Researcher: The target is a bacterial ribosome-associated protein of the HPF/RaiA family, and the site spans parts of its helices, strands and loops.

The target sequence is: MKVQINTDNHVQHDESLTRHVESAVASALDRFGDQVTRVEVHVRDKNGGKTGGNDKHCMMEARLEGLPPMTASEDADSVASAVSGAARKLQRVLDHALGRLTH

The starting antibody Fv is: VH: QVQLVQSGAEVKKPGASVKVSCKASGYTFINSIIHWVRQAPGQGLEWMGRILTNIDDTKYAPRLQDRVTMTRDTSTSTVYMELSSLRSEDTAVYYCARLVKSWKSNKTYWGQGTTVTVSS VL: DVVMTQSPLSLPVTLGQPASISCKSSQSLVKKKYSDDLNWFQQRPGQSPRRLIYEASERASGVPDRFSGSGSGTDFTLKISRVEAEDVGVYYCMQKSHPYITFGQGTRLEIK

Folding the sequences together gives this model.
Amino acid sequence: MKVQINTDNHVQHDESLTRHVESAVASALDRFGDQVTRVEVHVRDKNGGKTGGNDKHCMMEARLEGLPPMTASEDADSVASAVSGAARKLQRVLDHALGRLTH
Amino acid sequence: QVQLVQSGAEVKKPGASVKVSCKASGYTFINSIIHWVRQAPGQGLEWMGRILTNIDDTKYAPRLQDRVTMTRDTSTSTVYMELSSLRSEDTAVYYCARLVKSWKSNKTYWGQGTTVTVSS
Amino acid sequence: DVVMTQSPLSLPVTLGQPASISCKSSQSLVKKKYSDDLNWFQQRPGQSPRRLIYEASERASGVPDRFSGSGSGTDFTLKISRVEAEDVGVYYCMQKSHPYITFGQGTRLEIK
């Protein structure tokens, strides 16, 4: 699986994070099949681990066959929610860029 | 199982056109990039072009650009390759192929091939 | 156009011995944000081609580990550590790093 996951010093990059990211990416991007060649995921803590609303940030970049890379991001209270939100936004960006796939 | 099933063999005269079909099954058709590759008798592989099935975007080899057209029909999950102004040099086996290189998979799927013979 | 040149064009090998195939491109396959997109395909007699290697050195799913790829830029190599009877066929390199795909002319591998 070609999903690259990068974290800052304040986000623990453990097995739980890896599994959640891969699951979220799979759910969001499987419909695009051959056309997404690589996915990069960046997760960081905007407040350096300090408590606060919407302090987790996730950005995802999808590399495409024949088109420029597409990106989406999400802020949330938790890493899991930021990852899930970024994946759903990336799906919408790709749906738009690659046309209406359900037509 | 993913399958690519091509139309049958064709015999054509010089100057005619041929249209080869490639019906996809076993996966969501609009998720694919379909390539066309031909192989003349005793020769190597020659890439002809590809089509993105979701947005109907095409790219053709420069040597064939003026004579090749690729289309798709999403309602039948079928791609087509049409080659016009046929010459004897166009005698070959024509393959459609799904050459997956994605975040998820690197498998390849090839049609069974369609023999096109151009003779007077 | 990017020309892909393979050598040798004919490669007789004794069973169990190593084999090595060279592929040279007329232009560098390195791009800013992309890896070398150099592929190796195998075509067994009477069969459709299958991909062995992608991105110069990555083994495709289901491909035995006796196959390996190396190289970057313009010079690429496919190696088979121990040739088996099932390895008979024609091997092609293919570039995807430029706007159009091109294949090498092929290397016919045969058992002595």
């Amino acid at each position: 699986m070609k999903v690259q996951i990068n974290t800052d010093n304040h986000v623990q990059h453990d097995e739980s994070l890896t599994r959640h990211v891969e699951s979220a990416v799979a759910s969001a991007l499987d419909r695009f099949g051959d056309q997404v060649t690589r996915v990069e995921v960046h997760v960081r803590d905007k407040n350096g681990g300090k408590t606060g609303g919407n302090d987790k940030h996730c950005m995802m970049e999808a590399r495409l066959e024949g088109l420029p890379p597409m990106t989406a991001s999400e802020d949330a209270d938790s890493v899991a929610s930021a990852v899930s939100g970024a994946a759903r936004k990336l799906q919408r960006v790709l749906d738009h860029a690659l046309g209406r796939l359900t037509h | 199982q993913v399958q690519l099933v091509q139309s049958g063999a064709e015999v054509k005269k010089p100057g005619a056109s041929v249209k080869v079909s490639c019906k996809a099954s076993g996966y969501t058709f609009i998720n694919s990039i379909i390539h066309w590759v031909r192989q003349a008798p005793g020769q190597g592989l020659e890439w002809m072009g590809r089509i993105l099935t979701n947005i109907d975007d095409t790219k053709y080899a420069p040597r064939l650009q003026d004579r090749v057209t690729m289309t798709r029909d999403t309602s039948t999950s079928t791609v087509y390759m049409e080659l016009s102004s046929l010459r004897s040099e166009d005698t070959a086996v024509y393959y459609c192929a799904r050459l997956v290189k994605s975040w998820k998979s690197n498998k390849t799927y090839w049609g069974q091939g369609t023999t096109v013979t151009v003779s007077s | 156009d990017v020309v892909m040149t393979q050598s040798p064009l004919s490669l007789p090998v004794t069973l169990g011995q190593p084999a090595s195939i060279s592929c040279k491109s007329s232009q560098s396959l390195v791009k800013k944000k992309y890896s070398d997109d150099l592929n190796w395909f195998q075509q067994r007699p009477g069969q459709s081609p299958r991909r062995l290697i992608y991105e110069a050195s990555e083994r495709a799913s289901g491909v035995p580990d006796r196959f390996s790829g190396s190289g970057s830029g313009t010079d690429f190599t496919l190696k088979i550590s121990r040739v088996e009877a099932e390895d008979v066929g024609v091997y092609y390199c293919m570039q995807k790093s430029h706007p159009y795909i091109t294949f090498g002319q092929g290397t016919r591998l045969e058992i002595k």

Modeller: All structures and outcomes here are computed from modelled interfaces rather than measured. H: and L: mark the antibody's heavy and light chains, target residues have no prefix, and numbering is sequential along each chain. Each candidate is made from the best design so far, called the reference, and compared with it. The starting design has no reliable pose, so what its residues touch is unknown.

Researcher: What does H:V100A/H:K101E do in CDR-H3?

Modeller: It is predicted to be deleterious. Trimming the valine and reversing the lysine's charge yields no dependable pose, so contacts cannot explain the result.

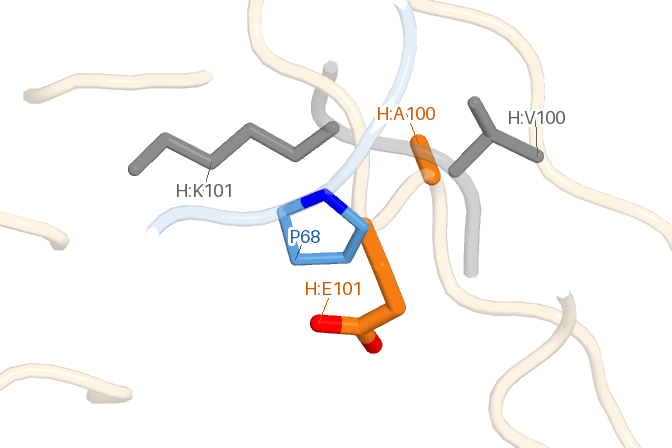
H:V100A/H:K101E near P68, with old side chains gray, new ones orange and target residues blue. In every panel, a dashed line is a polar contact in that particular model; the text counts only contacts that most of the models share.

Researcher: And L:K96S, which swaps a long cation for a small hydroxyl side chain in CDR-L3?

Modeller: Predicted binding is reduced. The antibody's placement remains uncertain, and so does the cause.

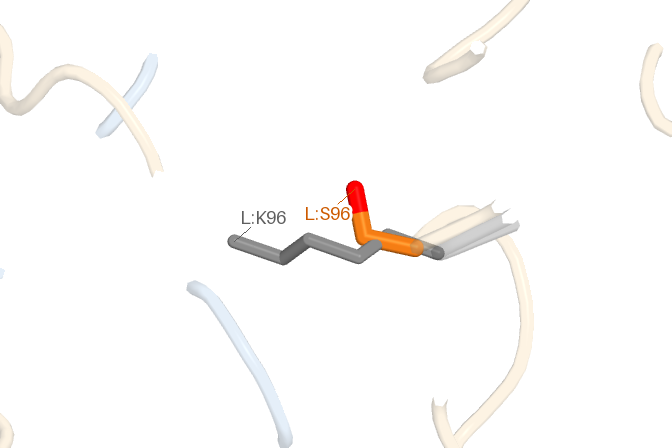
L:K96S, with no target residue near enough to draw.

Researcher: What about H:R98H/L:K33V, replacing basic residues in CDR-H3 and CDR-L1?

Modeller: This candidate is predicted to bind worse. There are no trustworthy contacts, and the two effects cannot be separated.

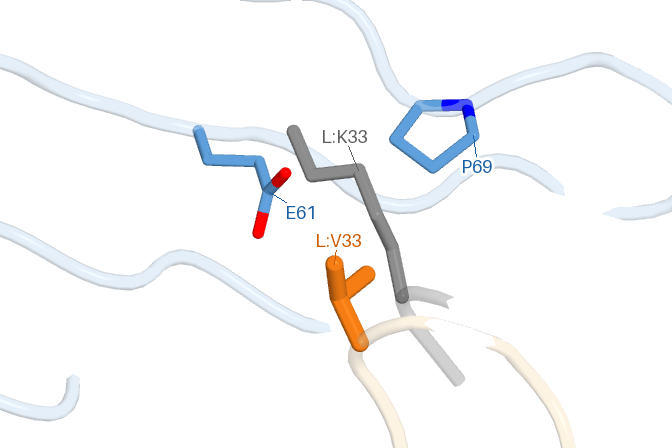
L:K33V with target residues E61 and P69.

Researcher: How does H:K101S/L:K33D fare, with serine and aspartate replacing lysines in those loops?

Modeller: It is predicted to be neutral and is not kept. A pose does emerge, but H:S101 only grazes K2 and T37, while L:D33 sits near the similarly charged E40. That arrangement probably offers little attraction.

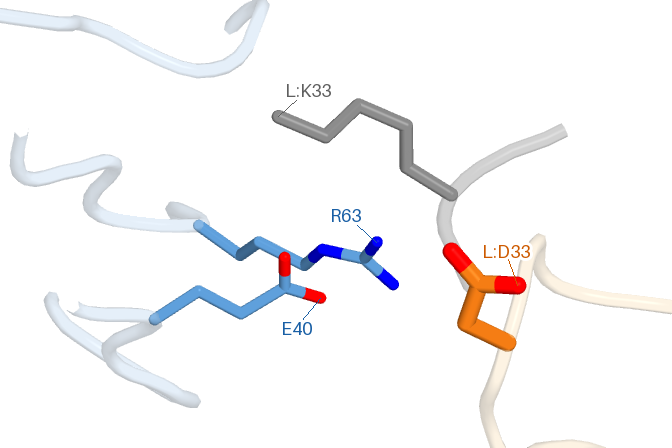
L:K33D with target residues E40 and R63.

Researcher: H:I33H/H:R98H puts histidines into CDR-H1 and CDR-H3. What follows?

Modeller: Predicted binding is reduced, with no settled pose to interpret. Both candidates containing H:R98H lose ground, but neither isolates it.

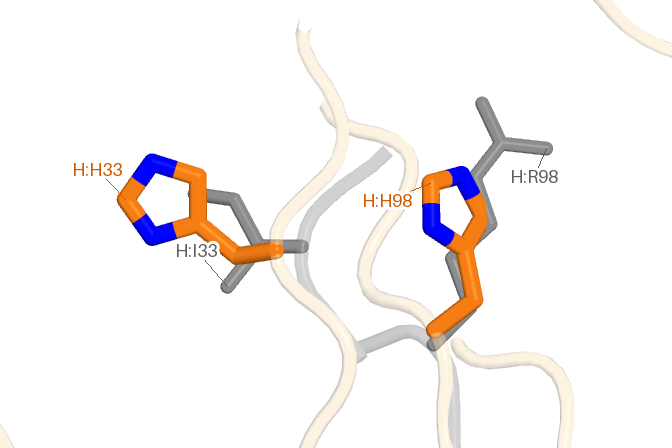
H:I33H/H:R98H, with no target residue within drawing range.

Researcher: What of H:W103F/L:K33T, a smaller aromatic in CDR-H3 and an uncharged residue in CDR-L1?

Modeller: The pair is predicted to be deleterious. The geometry is too uncertain to suggest why.

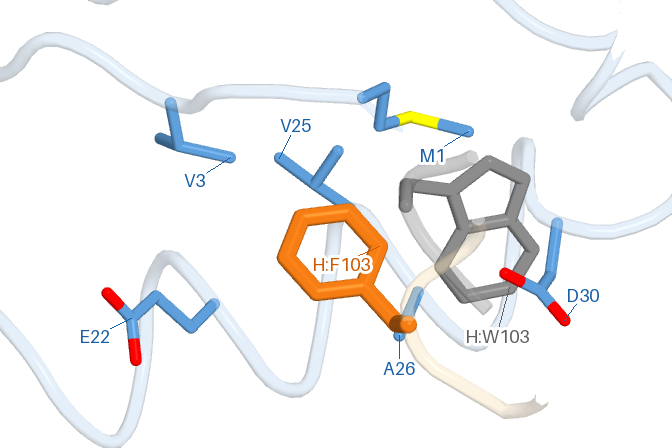
H:W103F with M1, V3, E22, V25, A26 and D30.

Researcher: And H:N31D/H:I55L, adding an acid to CDR-H1 and moving a side-chain branch in CDR-H2?

Modeller: It is predicted to bind worse, again without interpretable contacts. The starting design is still the reference.

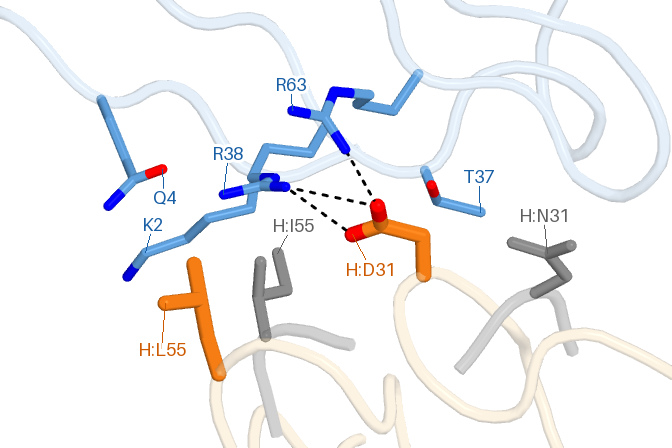
H:N31D/H:I55L with K2, Q4, T37, R38 and R63.

Researcher: H:N31Q keeps the amide and lengthens it by one methylene. What happens?

Modeller: Predicted binding is improved, and this becomes the reference. In a now defined pose, the H:Q31 side chain hydrogen-bonds to the backbone of D30. The residue also rests against R31 and G33 and forms a main-chain hydrogen bond with D34. The extra length plausibly lets the amide reach backbone groups where the target's helix ends.

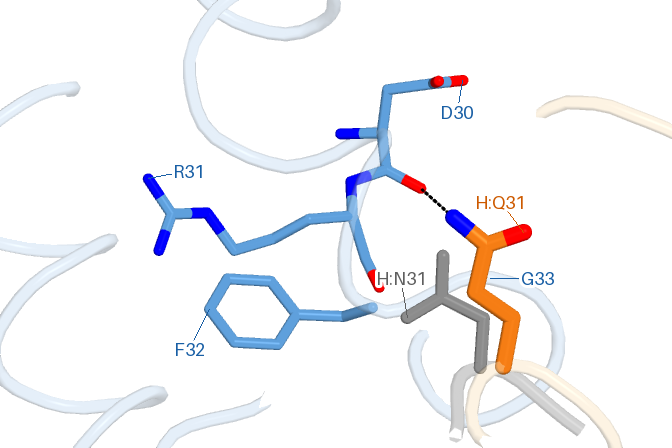
H:N31Q with D30, R31, F32 and G33.

Researcher: In CDR-H3, H:V100 and H:S102 both lie against D34. What does H:V100Q/H:S102T do?

Modeller: It is predicted to be strongly deleterious, and the pose is no longer reliable. Both side chains grow, so crowding near D34 is possible, though either could be responsible.

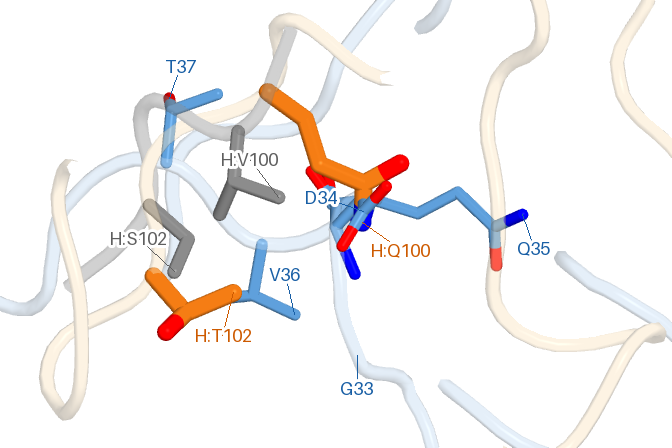
H:V100Q/H:S102T with the target stretch from G33 to T37.

Researcher: Consider H:I33V/H:L52N. H:I33 touches D34, Q35 and E65, and its backbone hydrogen-bonds to D34. H:L52, in CDR-H2, leans on E65.

Modeller: This candidate is predicted to bind better, and both replacements carry forward. H:V33 keeps the D34 and E65 contacts, while H:N52 hydrogen-bonds to Q35 and the backbone of E65. Meanwhile H:N54 loses its bond to Q35, and H:R98 and H:V100 stop resting on D34. An amide may suit this polar patch better than leucine, but its effect is not separated from the valine's.

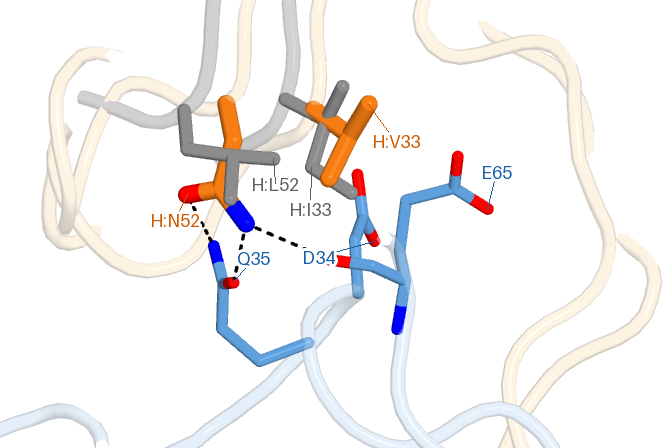
H:I33V/H:L52N with D34, Q35 and E65.

Researcher: H:R50 in CDR-H2 lies against E65 and forms a salt bridge with it. How does H:R50K compare?

Modeller: Predicted binding is reduced, so arginine stays. Lysine retains the salt bridge but loses the packing, suggesting that the broad guanidinium group contributes shape as well as charge.

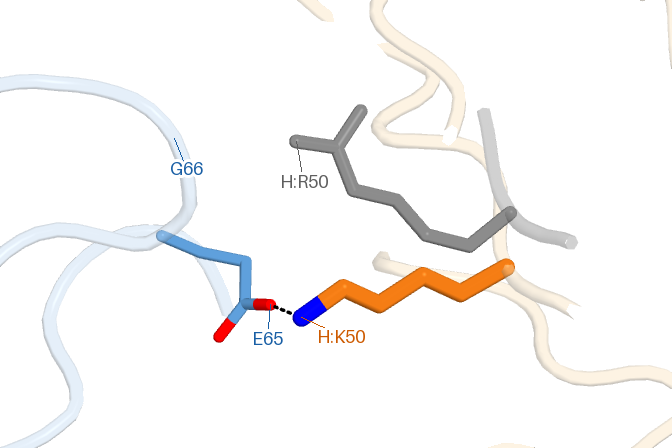
H:R50K with E65 and G66.

Researcher: What about H:Q31T/H:V33H? The glutamine now hydrogen-bonds to the backbones of D30, R31 and D34 and touches R31 through G33. The valine contacts D34 and E65.

Modeller: The pair is predicted to bind far worse, with no dependable pose. Threonine may lack the reach, and histidine may be too bulky, but their shares are unknown.

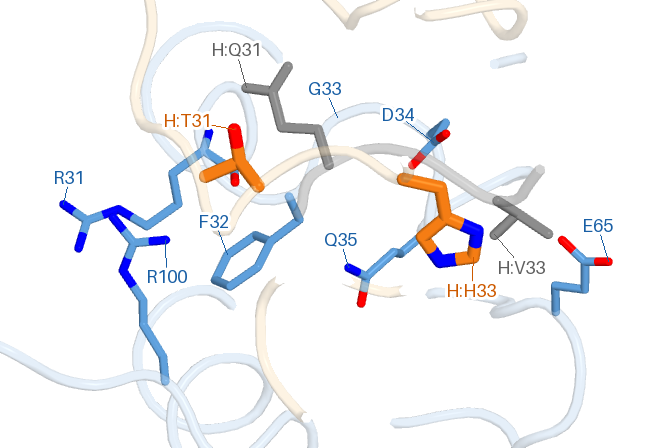
H:Q31T/H:V33H with R31 through Q35, E65 and R100.

Researcher: And H:V33K alone, placing a positive charge where valine meets the acidic D34 and E65?

Modeller: Predicted binding is greatly reduced, and the placement becomes uncertain. Despite the complementary charges, this position probably needs a compact side chain and cannot accommodate a long, charged one.

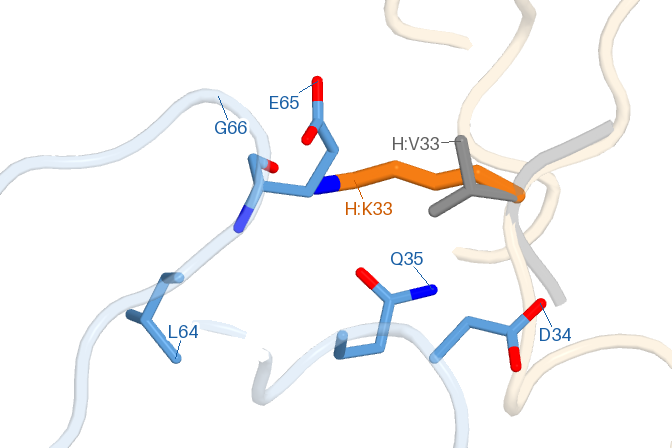
H:V33K with D34, Q35, L64, E65 and G66.

Researcher: H:Q31D puts an acid where glutamine bonds to the D30 and R31 backbones. What is the result?

Modeller: It is predicted to be strongly deleterious, leaving no clear pose. Aspartate is shorter, and its charged side chain cannot donate hydrogen bonds to backbone carbonyls. Taken with the original asparagine, this suggests the position needs both reach and a donor.

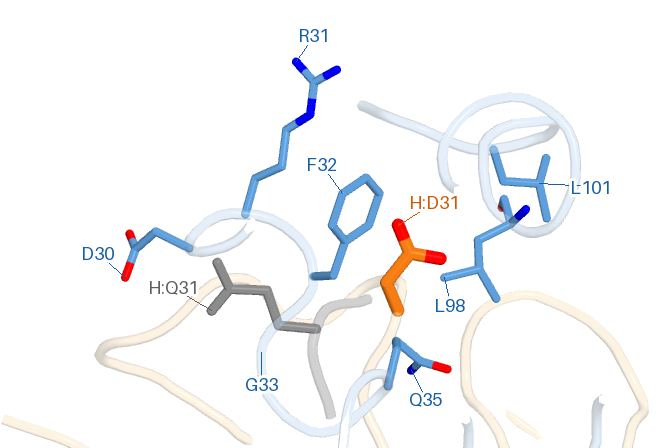
H:Q31D with D30 through G33, Q35, L98 and L101.

Researcher: H:N54 in CDR-H2 touches L98, and H:K101 hydrogen-bonds to the backbone of T37. What does H:N54L/H:K101N change?

Modeller: Predicted binding is essentially unchanged, so the reference stays. H:L54 contacts Q35, L98 and T102, H:N101 makes a main-chain bond with M1, and the H:Q31 backbone gains a bond to Q35. However, H:W103 loses its V3 contact and its main-chain bonds with K2 and V36. The gains and losses may cancel.

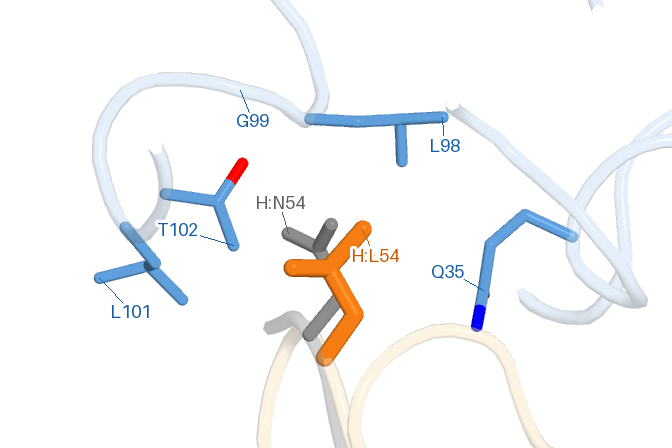
H:N54L with Q35, L98, G99, L101 and T102.

Researcher: Take H:W103L/L:S97Q. The tryptophan touches M1, V3, V25, A26, L29, V36, R38 and V39, with main-chain bonds to K2, V36 and T37. L:S97 in CDR-L3 has no consistent target contact.

Modeller: The pair is predicted to be beneficial and becomes the reference. The pose shifts, with H:L103 sitting against V3, E22 and A26, while L:Q97 finds no lasting partner. H:R98 returns to D34, and the backbones of H:Q31 and H:K101 gain bonds to Q35 and M1, respectively. The smaller hydrophobe may let the loops settle more favorably, although an indirect effect of L:Q97 cannot be excluded.

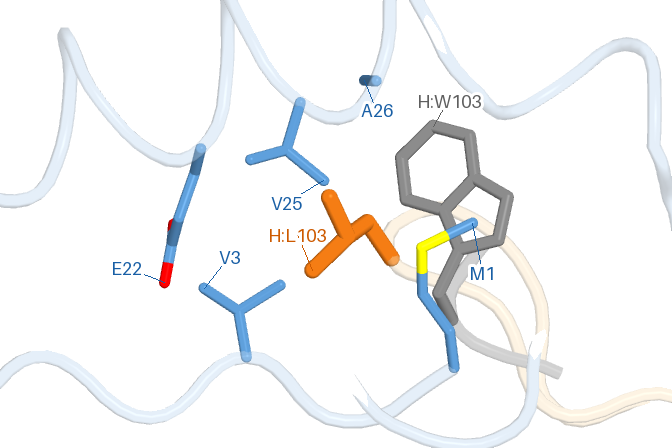
H:W103L with M1, V3, E22, V25 and A26.

Researcher: What about H:K104R/H:K107D/L:P99S? In CDR-H3, H:K104 only brushes A26 and D30, and H:K107 has no persistent contact. L:P99 in CDR-L3 just reaches E65.

Modeller: Predicted binding is improved, and all three are kept. H:R104 lies against D30 in a salt bridge, L:S99 hydrogen-bonds to E65, and H:D107 has no regular target partner. In CDR-L1, the L:K33 backbone gains a bond to R38, and L:Y34 gains one to R63. L:E55 loses its K2 contact, and L:H98 its bond to E65. The new polar pairings plausibly help, but no replacement is isolated.

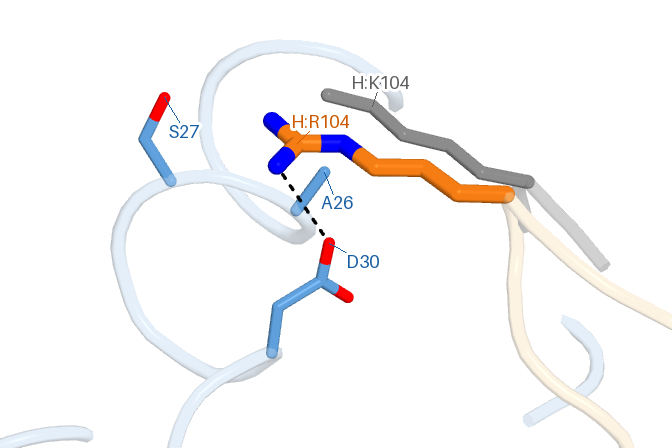
H:K104R with A26, S27 and D30.

Researcher: Which design is best overall?

Modeller: The one carrying H:N31Q/H:I33V/H:L52N/H:W103L/H:K104R/H:K107D/L:S97Q/L:P99S. It is predicted to bind far better than the start, with moderate confidence in its modelled interface.

Its sequence is: VH: QVQLVQSGAEVKKPGASVKVSCKASGYTFIQSVIHWVRQAPGQGLEWMGRINTNIDDTKYAPRLQDRVTMTRDTSTSTVYMELSSLRSEDTAVYYCARLVKSLRSNDTYWGQGTTVTVSS VL: DVVMTQSPLSLPVTLGQPASISCKSSQSLVKKKYSDDLNWFQQRPGQSPRRLIYEASERASGVPDRFSGSGSGTDFTLKISRVEAEDVGVYYCMQKQHSYITFGQGTRLEIK

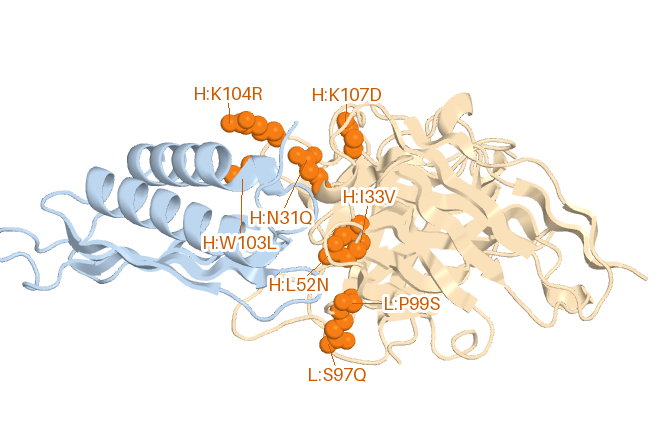
The final complex, with the target pale blue, the binder pale orange and side chains that differ from the start as orange spheres.

Researcher: So what does this target want from a binder?

Modeller: The predictions favor close polar contacts with E65 and the stretch from D30 to Q35. Single replacements give the clearest support to H:Q31, a long neutral amide reaching the target backbone, to compact H:V33 over lysine, and to H:R50 against E65. L:K96 also fares better than serine and forms a salt bridge with E65 in the final model.

Combined replacements give less certain support to an amide at H:52 for Q35 and E65, leucine at H:103 against V3, V25 and A26, arginine at H:104 for D30, and a hydroxyl at L:99 for E65.

The predictions disfavor shortening H:31, putting a bulky or charged residue at H:33, and enlarging H:100 and H:102 together. They favor complementary charge where the side chain's length and shape also appear to fit.